The target was the uncharacterized protein AF_0307 from Archaeoglobus fulgidus.

Target sequence: GSAVDYILEKNFGDRFVKKEFKLWPYYENIKEVIKWIENESDAVAFSSHTARLFDSTLLERRGIKIIPIIFVRHPIIRIHSAYHYERKQVDIFRPGPVIARNTDFKGYVEIRLAIPRQEFNVSNFHVFRLADMLHGEKNMKPLEKALIALKRLPFIGLVEEFEKSMTKLEETVREYFPEFKASVIRTNVQFSPDMPLEERLKIIKNEVGKDFYKKLMEINEEDMVLWEKVVDMYKEGF

Starting nanobody, numbered sequentially along its chain: QWQLVESGGGLVQAGGSLRLSCTASGFTFSSYAMGWYRQTAGNEREWVAFITSGGSTTYADSVKGRFTISRDNAKNTVYLQMNSLKPEDTAVYYCAALTYVSYGKSWYDYWGQGTPVTVSS

Here is the predicted structure of the unmutated complex.
């Protein structure tokens, strides 16, 4: 997110680059992402909302070590936050902002579910993204792929435990960049005035109604499993 | 027993207009978002336009400014007004009720049979 982008920019300056890609098809996406990484020979930090995850051995065989920086968040809170973020964008071409500006939250979810290749934006988003690491494993269910990916990742952040996540990020990155500081941004990124998680969920449930909220939870049940796993990891002090 | 019936397709010259209708039965029409899709031979169906249960509309870039989706909840009908038609708009047009879908599952369960539109040059 934007906080991570700020940290990367502060640590790496001109060696931090951003780019966006077409999400589909998968293999064209990762081809372009790999090309970007190789062509930006002076860069060491890369940020993209649309770069898809791939098996890091594709680049390690070429002498490039990849440390993916991926965060998970409670899936309902993520979707609701994405809706409000997108409705503030002035973009007239991308479907997300256009849909968000022209609907309430329930309508946003309904339309994103109905557009092919856009349902992941409101259904099992984190599982979808992590499962890409094992994209070629056709006989494996997406949640299974995501849980294996979770075990293989050198870092996974939890938005609800942002400070602990920053400490873990520092530990991970300092193996390669000893001067890396995630804590330098803390005073500039004050804690959101966000209310407790349970209160936020109650507000959303009241906003969309009980029946729709149940459906929203059902289409995100795999993300709930993934999220709870990461929550447990952070409780255990990994 | 959900039923969606499209009508209004036909042959039209480039630059012309058509109005498609889709009449729904077997469900509470006013509670559902409705959409129009189209399909050309050998391709997947592509979305064209959506209208929410509350009346808000969105359009694919290829049809913005030329097509208008609307609904009449009293008649259980969704419309697609197609103006300034191009040969590239030639397709079979389908309406759909936008229902709850699970991750990885298709929303195709509630489609009409389609109405063909041919735009000649």
């Amino acid at each position: 997110g934007s906080a991570v982008d700020y940290i990367l920019e502060k640590n790496f300056g001109d060696r931090f680059v951003k780019k966006e890609f077409k999400l589909w098809p998968y293999y064209e996406n990762i081809k372009e992402v790999i090309k970007w990484i190789e062509n930006e020979s002076d860069a060491v930090a890369f940020s993209s909302h649309t770069a898809r995850l791939f098996d890091s051995t594709l680049l390690e065989r070429r002498g490039i070590k990849i440390i993916p920086i991926i965060f998970v968040r409670h899936p309902i809170i993520r979707i609701h936050s994405a809706y409000h973020y997108e409705r503030k964008q002035v973009d007239i071409f991308r479907p997300g902002p256009v849909i968000a500006r022209n609907t309430d939250f329930k309508g946003y979810v309904e339309i994103r579910l109905a557009i092919p290749r856009q349902e992941f934006n409101v259904s099992n988003f984190h599982v979808f993204r992590l499962a890409d690491m094992l994209h070629g494993e056709k006989n494996m269910k997406p949640l299974e792929k995501a849980l294996i990916a979770l075990k293989r990742l050198p870092f996974i952040g939890l938005v609800e435990e942002f400070e602990k996540s920053m400490t873990k990020l520092e530990e991970t990155v300092r193996e390669y960049f000893p001067e890396f500081k995630a804590s330098v941004i803390r005073t500039n990124v004050q804690f959101s005035p966000d209310m407790p998680l349970e209160e936020r969920l109650k507000i959303i449930k009241n906003e969309v109604g009980k029946d729709f909220y149940k459906k929203l939870m059902e289409i995100n049940e795999e993300d709930m499993v993934l999220w709870e796993k990461v929550v447990d990891m952070y409780k255990e002090g990994f | 027993q959900w039923q969606l019936v499209e009508s209004g397709g036909g042959l039209v010259q480039a630059g012309g207009s058509l109005r498609l209708s889709c009449t729904a039965s077997g469900f509470t029409f006013s509670s559902y978002a409705m959409g129009w899709y189209r399909q050309t031979a050998g391709n997947e169906r592509e979305w064209v336009a959506f209208i929410t249960s509350g009346g808000s509309t969105t359009y694919a870039d290829s049809v913005k400014g030329r097509f208008t989706i609307s609904r009449d909840n009293a008649k259980n009908t969704v419309y697609l007004q197609m103006n300034s038609l191009k040969p590239e708009d030639t397709a079979v047009y389908y309406c759909a009720a936008l229902t709850y879908v699970s991750y990885g599952k298709s929303w195709y369960d509630y489609w009409g049979q389609g109405t063909p539109v041919t735009v000649s040059s």

All structures and binding effects described here were computed, not measured.

## Trial 1: Positions 58, 101 and 103

With Thr58His + Val101Asn + Tyr103Trp in the nanobody's CDR2 and CDR3 loops, the modelled interface stayed as poor as before. Neither design could be placed reliably on the target, so there were no contacts to compare. The starting sequence remained the current lead.

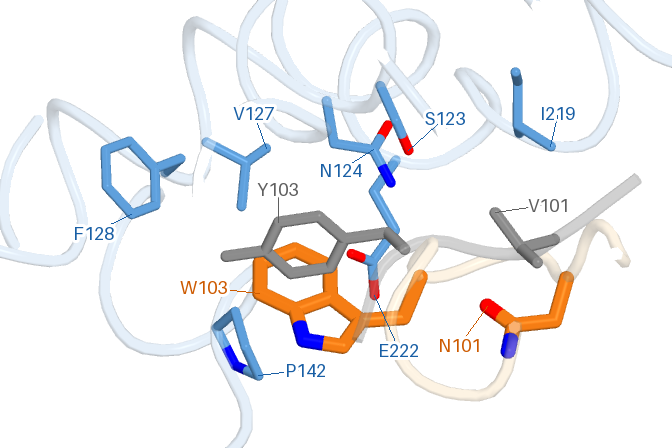
Tyr103Trp and Val101Asn near target Ser123, Asn124, Phe128 and Ile219, with old side chains in gray, new ones in orange and target residues in blue. The close-ups each come from a single predicted structure, whose polar contacts are dashed; the text follows the consensus of the predictions, so the two can differ.

## Trial 2: Positions 41, 52 and 103

Ala41Pro + Thr52Ser + Tyr103Gly left the modelled interface equally poor. A proline in the framework, a smaller residue in CDR2 and the removal of a ring from CDR3 still produced no settled binding arrangement, and none was kept.

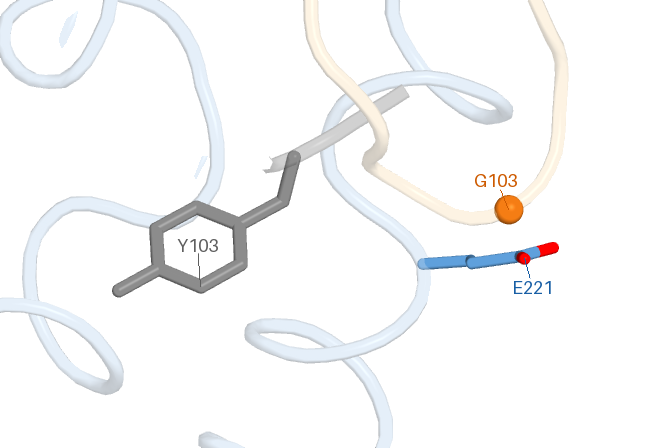
Tyr103Gly near target Glu221, with the old binder laid onto the new pose.

## Trial 3: Position 98

Leu98Val made no difference to the poor modelled interface. Shortening this hydrophobic CDR3 side chain left the nanobody's placement uncertain, and the leucine stayed.

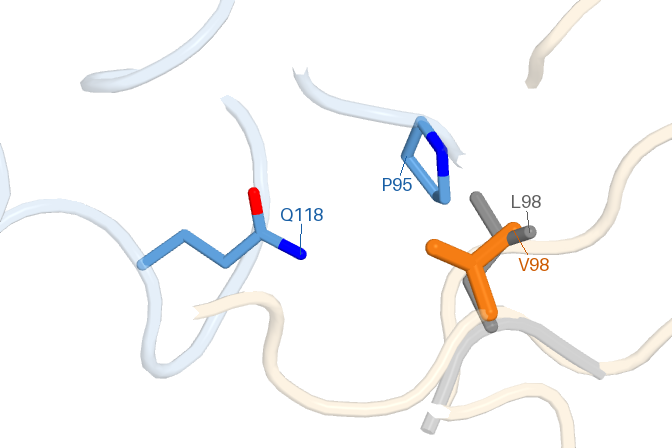
Leu98Val near target Pro95 and Gln118, with the old binder superimposed on the new pose.

## Trial 4: Positions 50, 102 and 120

Phe50Val + Ser102Pro + Ser120Lys improved the modelled interface greatly and became the current lead. The nanobody now had a definite place on the target, with Val50 in CDR2 resting against target Ile111 and Ala114. Its Pro102 only grazed target Ile219, and Lys120, in the framework, made no lasting contact.

A compact valine plausibly fitted this hydrophobic helix surface where a phenylalanine ring was too bulky. The replacements arrived together, however, so none could be credited alone.

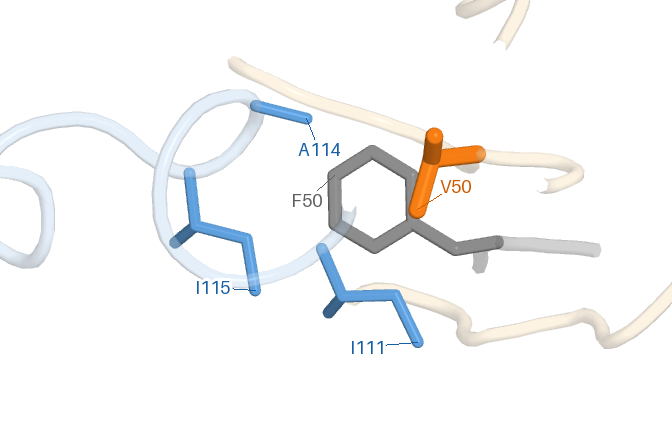
Phe50Val beside target Ile111, Ala114 and Ile115.

## Trial 5: Positions 97 and 102

After Ala97Lys + Pro102Arg, the modelled interface deteriorated. Binder position 102 exchanged its faint touch on target Ile219 for a salt bridge with target Glu221, while Lys97, like the alanine before it, did not engage the target. Binder Tyr103 also met target Asn124, and binder Trp107 hydrogen-bonded to the backbone of target Leu113.

Against those gains, binder Trp47, Val50 and Thr52 lost their packing against target Pro116, Ile111 and Glu110, respectively. The new CDR3 contacts apparently did not make up for this, and the pair was dropped.

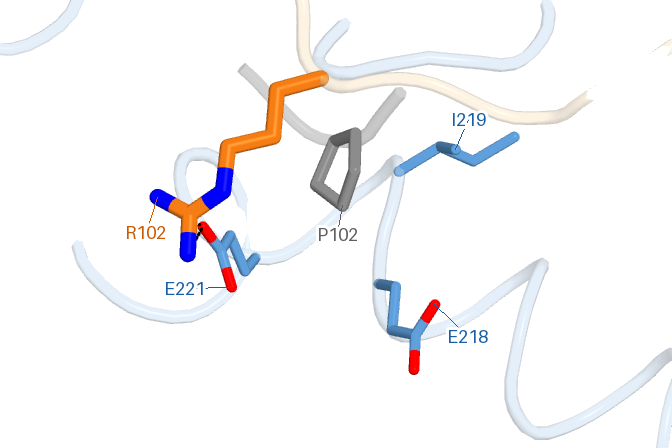
Pro102Arg with target Glu218, Ile219 and Glu221.

## Trial 6: Position 101

Val101Thr left the modelled interface about the same. The valine had no consistent partner, and the similarly sized but more polar threonine only brushed target Ser123 and Ile219. The position seemed too peripheral for this exchange to matter, and Val101 stayed.

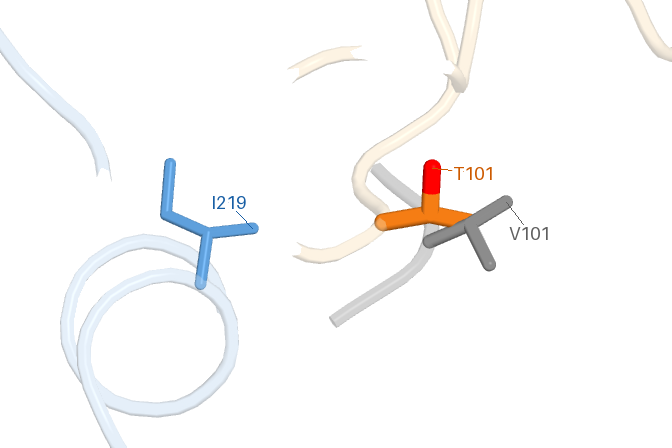
Val101Thr near target Ile219.

## Trial 7: Positions 52 and 58

Thr52Ser + Thr58Tyr brought a slight improvement in the modelled interface, and both CDR2 replacements entered the current lead. Binder Thr58 had reached only target Ile111, whereas Tyr58 spread across target Pro95, Val98, Ile99, Ile111 and Ile115, a hydrophobic patch well suited to a broad aromatic ring.

Binder Ser52 kept the threonine's contact with target Ile111 but gave up those with Gly107 and Glu110. The tyrosine's wider coverage may have outweighed that loss, although the two effects were not separated.

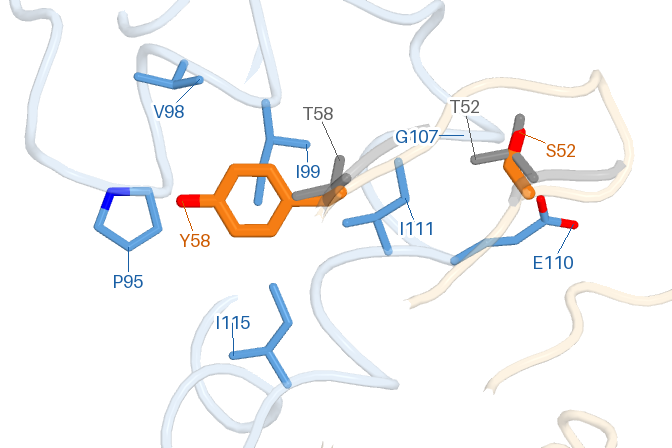
Thr58Tyr and Thr52Ser with target Pro95, Val98, Ile99, Gly107, Glu110, Ile111 and Ile115.

## Trial 8: Positions 58 and 102

With Tyr58Val + Pro102Tyr, the modelled interface deteriorated sharply. Binder Val58 still met target Ile99 and Ile111 but no longer reached Pro95, Val98 or Ile115. At binder position 102, where the proline by now had no stable contact, tyrosine merely skimmed target Ser123.

Binder Tyr103 gained contacts with target Glu218 and Ile219, but binder Ala33, Trp47 and Tyr100 came away from target Glu110, Pro116 and Phe212, respectively. Uncovering the hydrophobic patch was a likely cost, though removing the proline could also have altered CDR3. Neither replacement was kept.

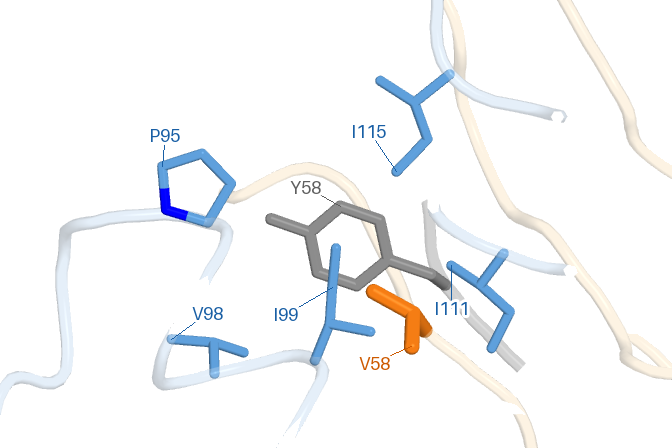
Tyr58Val against target Pro95, Val98, Ile99, Ile111 and Ile115.

## Trial 9: Position 102

Pro102Arg, this time alone, improved the modelled interface and joined the current lead. Where proline had lacked a partner, the long, positively charged arginine formed a salt bridge with Glu119 in a target loop. Binder Trp47 also gained packing against target Ala114, while binder Tyr108 settled against target Leu113 and hydrogen-bonded to the backbone of target Glu110.

In trial 5, the same arginine had paired with target Glu221. That design also carried Lys97 and lacked Ser52 and Tyr58, so the arginine's value probably depended on the surrounding sequence.

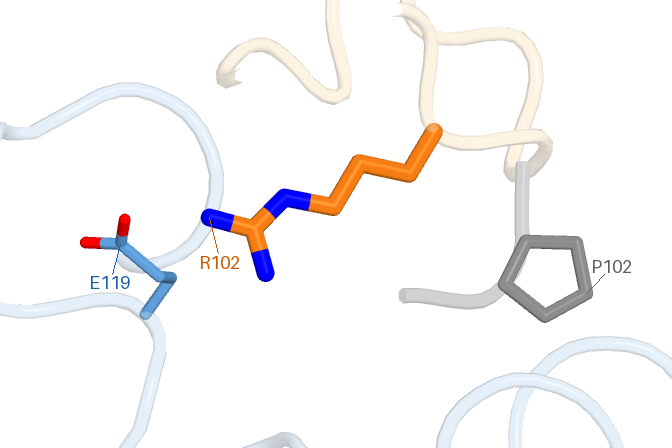
Pro102Arg and target Glu119, with the old binder laid onto the new pose.

## Trial 10: Position 104

Gly104Ser caused the modelled interface to deteriorate and was discarded. Neither residue held a contact with the target, so the effect appeared indirect, perhaps because glycine permits loop shapes that serine disfavors.

Binder Leu98 moved from target Glu110 and Leu113 to Ala114, with which binder Trp47 lost contact. New interactions from binder Tyr32 and Thr99 to target Lys215 evidently did not compensate.

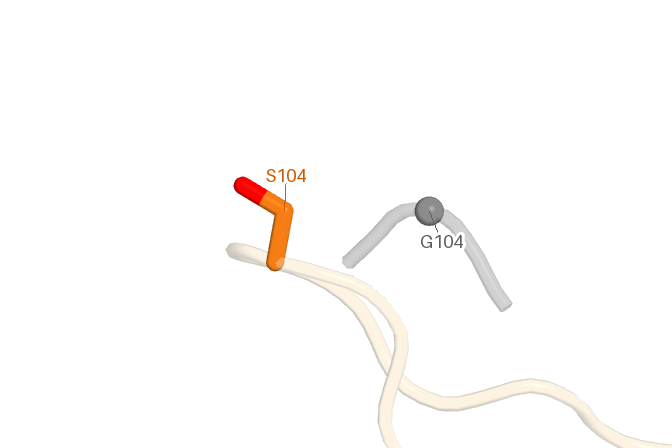
Gly104Ser, with the old binder overlaid on the new pose and no target residue close enough to draw.

## Trial 11: Positions 50 and 100

Under Val50Leu + Tyr100Phe, the modelled interface deteriorated severely, and the nanobody could no longer be placed with confidence. In the current lead, which was retained, Val50 lay against target Ile111 and Ala114, and Tyr100 against target Leu113, Phe212, Lys215 and Ile219.

Both replacements were chemically modest, adding a carbon at one site and removing a hydroxyl at the other. Crowding at position 50 would fit the uncertain placement of every design with Phe50, but the missing hydroxyl could not be ruled out.

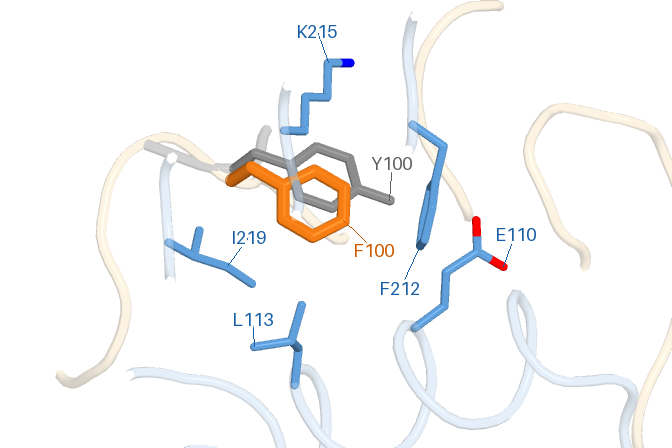
Tyr100Phe among target Glu110, Leu113, Phe212, Lys215 and Ile219.

## Trial 12: Positions 98 and 104

With Leu98Ala + Gly104Ser, the modelled interface held roughly level, and the current lead stood. Binder Ala98 gave up the leucine's packing against target Glu110 and Leu113 for a light touch on Lys215, while binder Ser104 again had no partner.

Elsewhere, binder Ser53 gained a hydrogen bond to target Lys106, binder Trp107 met target Glu110, and binder Tyr100 traded target Phe212 for Asp211. Binder Tyr37 lost its hydrogen bond to target Ala114, and binder Ser56 its packing against target Thr103. Since Gly104Ser alone had been harmful, the smaller residue at 98 may have helped the loop accommodate it.

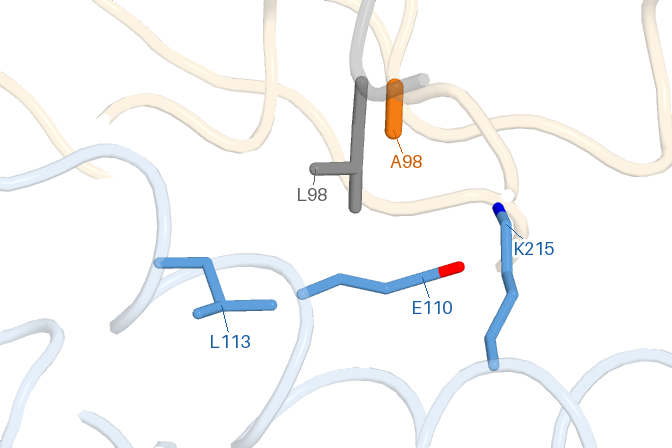
Leu98Ala with target Glu110, Leu113 and Lys215.

## Trial 13: Position 99

Thr99Ser made the modelled interface deteriorate, so the threonine stayed. It had made no persistent target contact, and serine only just reached target Lys215.

The larger changes lay elsewhere. Binder Tyr100, Arg102 and Trp107 gained interactions with target Glu218, Glu221 and Leu113, respectively, while binder Trp47 lost target Ala114 and binder Ser56 lost both its hydrogen bond and its packing with target Thr103. Threonine's branched side chain may have helped hold CDR3 in a shape compatible with those contacts.

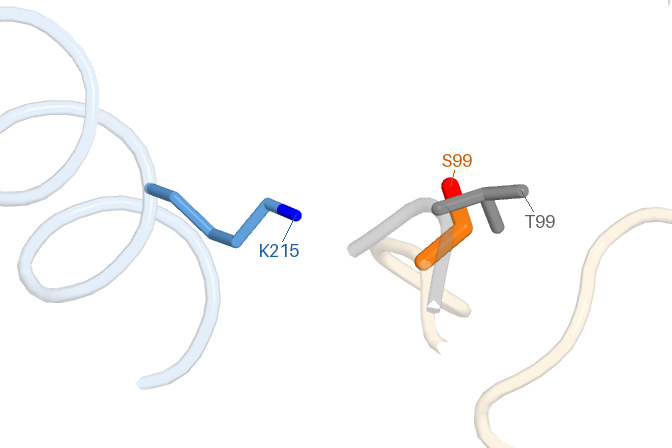
Thr99Ser near target Lys215.

## Trial 14: Positions 31, 98 and 120

Following Ser31Asp + Leu98Phe + Lys120Ser, the modelled interface deteriorated, and the set was rejected. Binder Phe98 rested on target Ala114 in place of Glu110 and Leu113. Asp31 in CDR1 made only glancing contact with target Lys106 and Glu110, where serine had made none that lasted, and binder position 120 remained uninvolved.

Binder Tyr32 gained a hydrogen bond to target Lys215, and binder Lys105 reached target Lys141 and Pro142. However, binder Trp47 and Trp107 lost packing against target Ala114 and Glu119, and binder Ser56 lost its hydrogen bond to target Thr103. The larger ring may have shifted the nanobody, though its effect was not isolated.

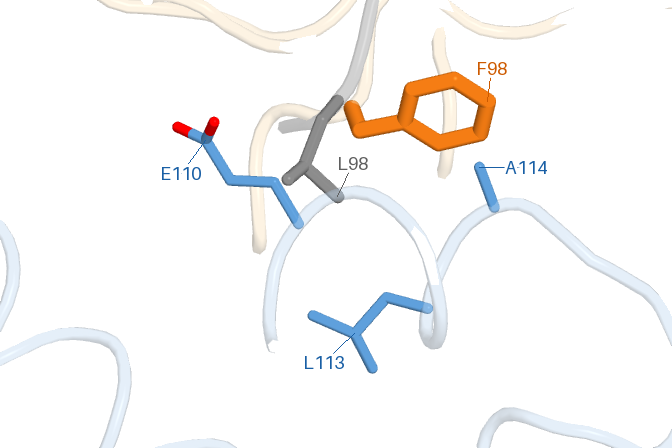
Leu98Phe beside target Glu110, Leu113 and Ala114.

## The resulting design

The best design overall came from trial 9 and carried Phe50Val + Thr52Ser + Thr58Tyr + Ser102Arg + Ser120Lys relative to the start. Its modelled interface was greatly improved and confidently predicted.

Final sequence: QWQLVESGGGLVQAGGSLRLSCTASGFTFSSYAMGWYRQTAGNEREWVAVISSGGSTYYADSVKGRFTISRDNAKNTVYLQMNSLKPEDTAVYYCAALTYVRYGKSWYDYWGQGTPVTVKS

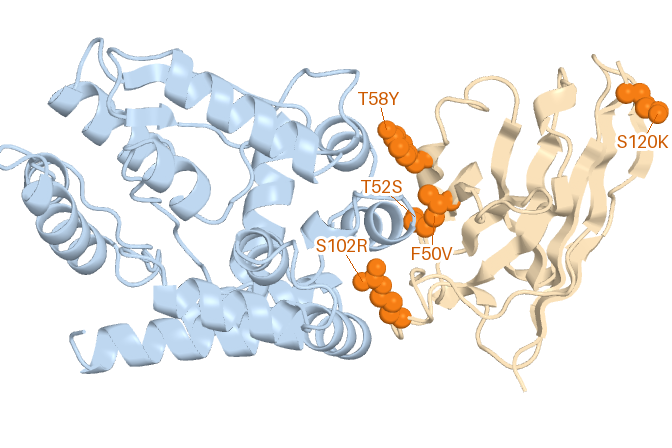
The whole final complex, with the target in pale blue, the binder in pale orange and side chains that differ from the start as orange spheres.

## What this target wants from a binder

The predictions favored hydrophobic coverage around target Ile111, Leu113 and Ala114. On the binder, that meant a compact valine at 50, a broad tyrosine at 58 extending toward target Pro95, Val98 and Ile99, and framework Trp47 against target Ala114 through Pro116. In CDR3, Leu98, Tyr100, Trp107 and Tyr108 gathered around target Leu113, with Tyr100 also reaching target Phe212, Lys215 and Ile219.

The favored polar contacts included a salt bridge from binder Arg102 to target Glu119. Hydrogen bonds ran from binder Ser53 and Tyr108 to target Glu110, from binder Ser56 to target Asn102 and Thr103, and from binder Tyr37 to the backbone of target Ala114.

The predictions disfavored designs with a larger residue at binder position 50 or 98, phenylalanine at 100 or valine at 58, although each was tested alongside other changes. They also disfavored serine as a lone replacement for Thr99 or Gly104, even though neither residue held the target directly. New contacts at the edge of the site were a poor trade whenever binder Trp47 lost part of its packing.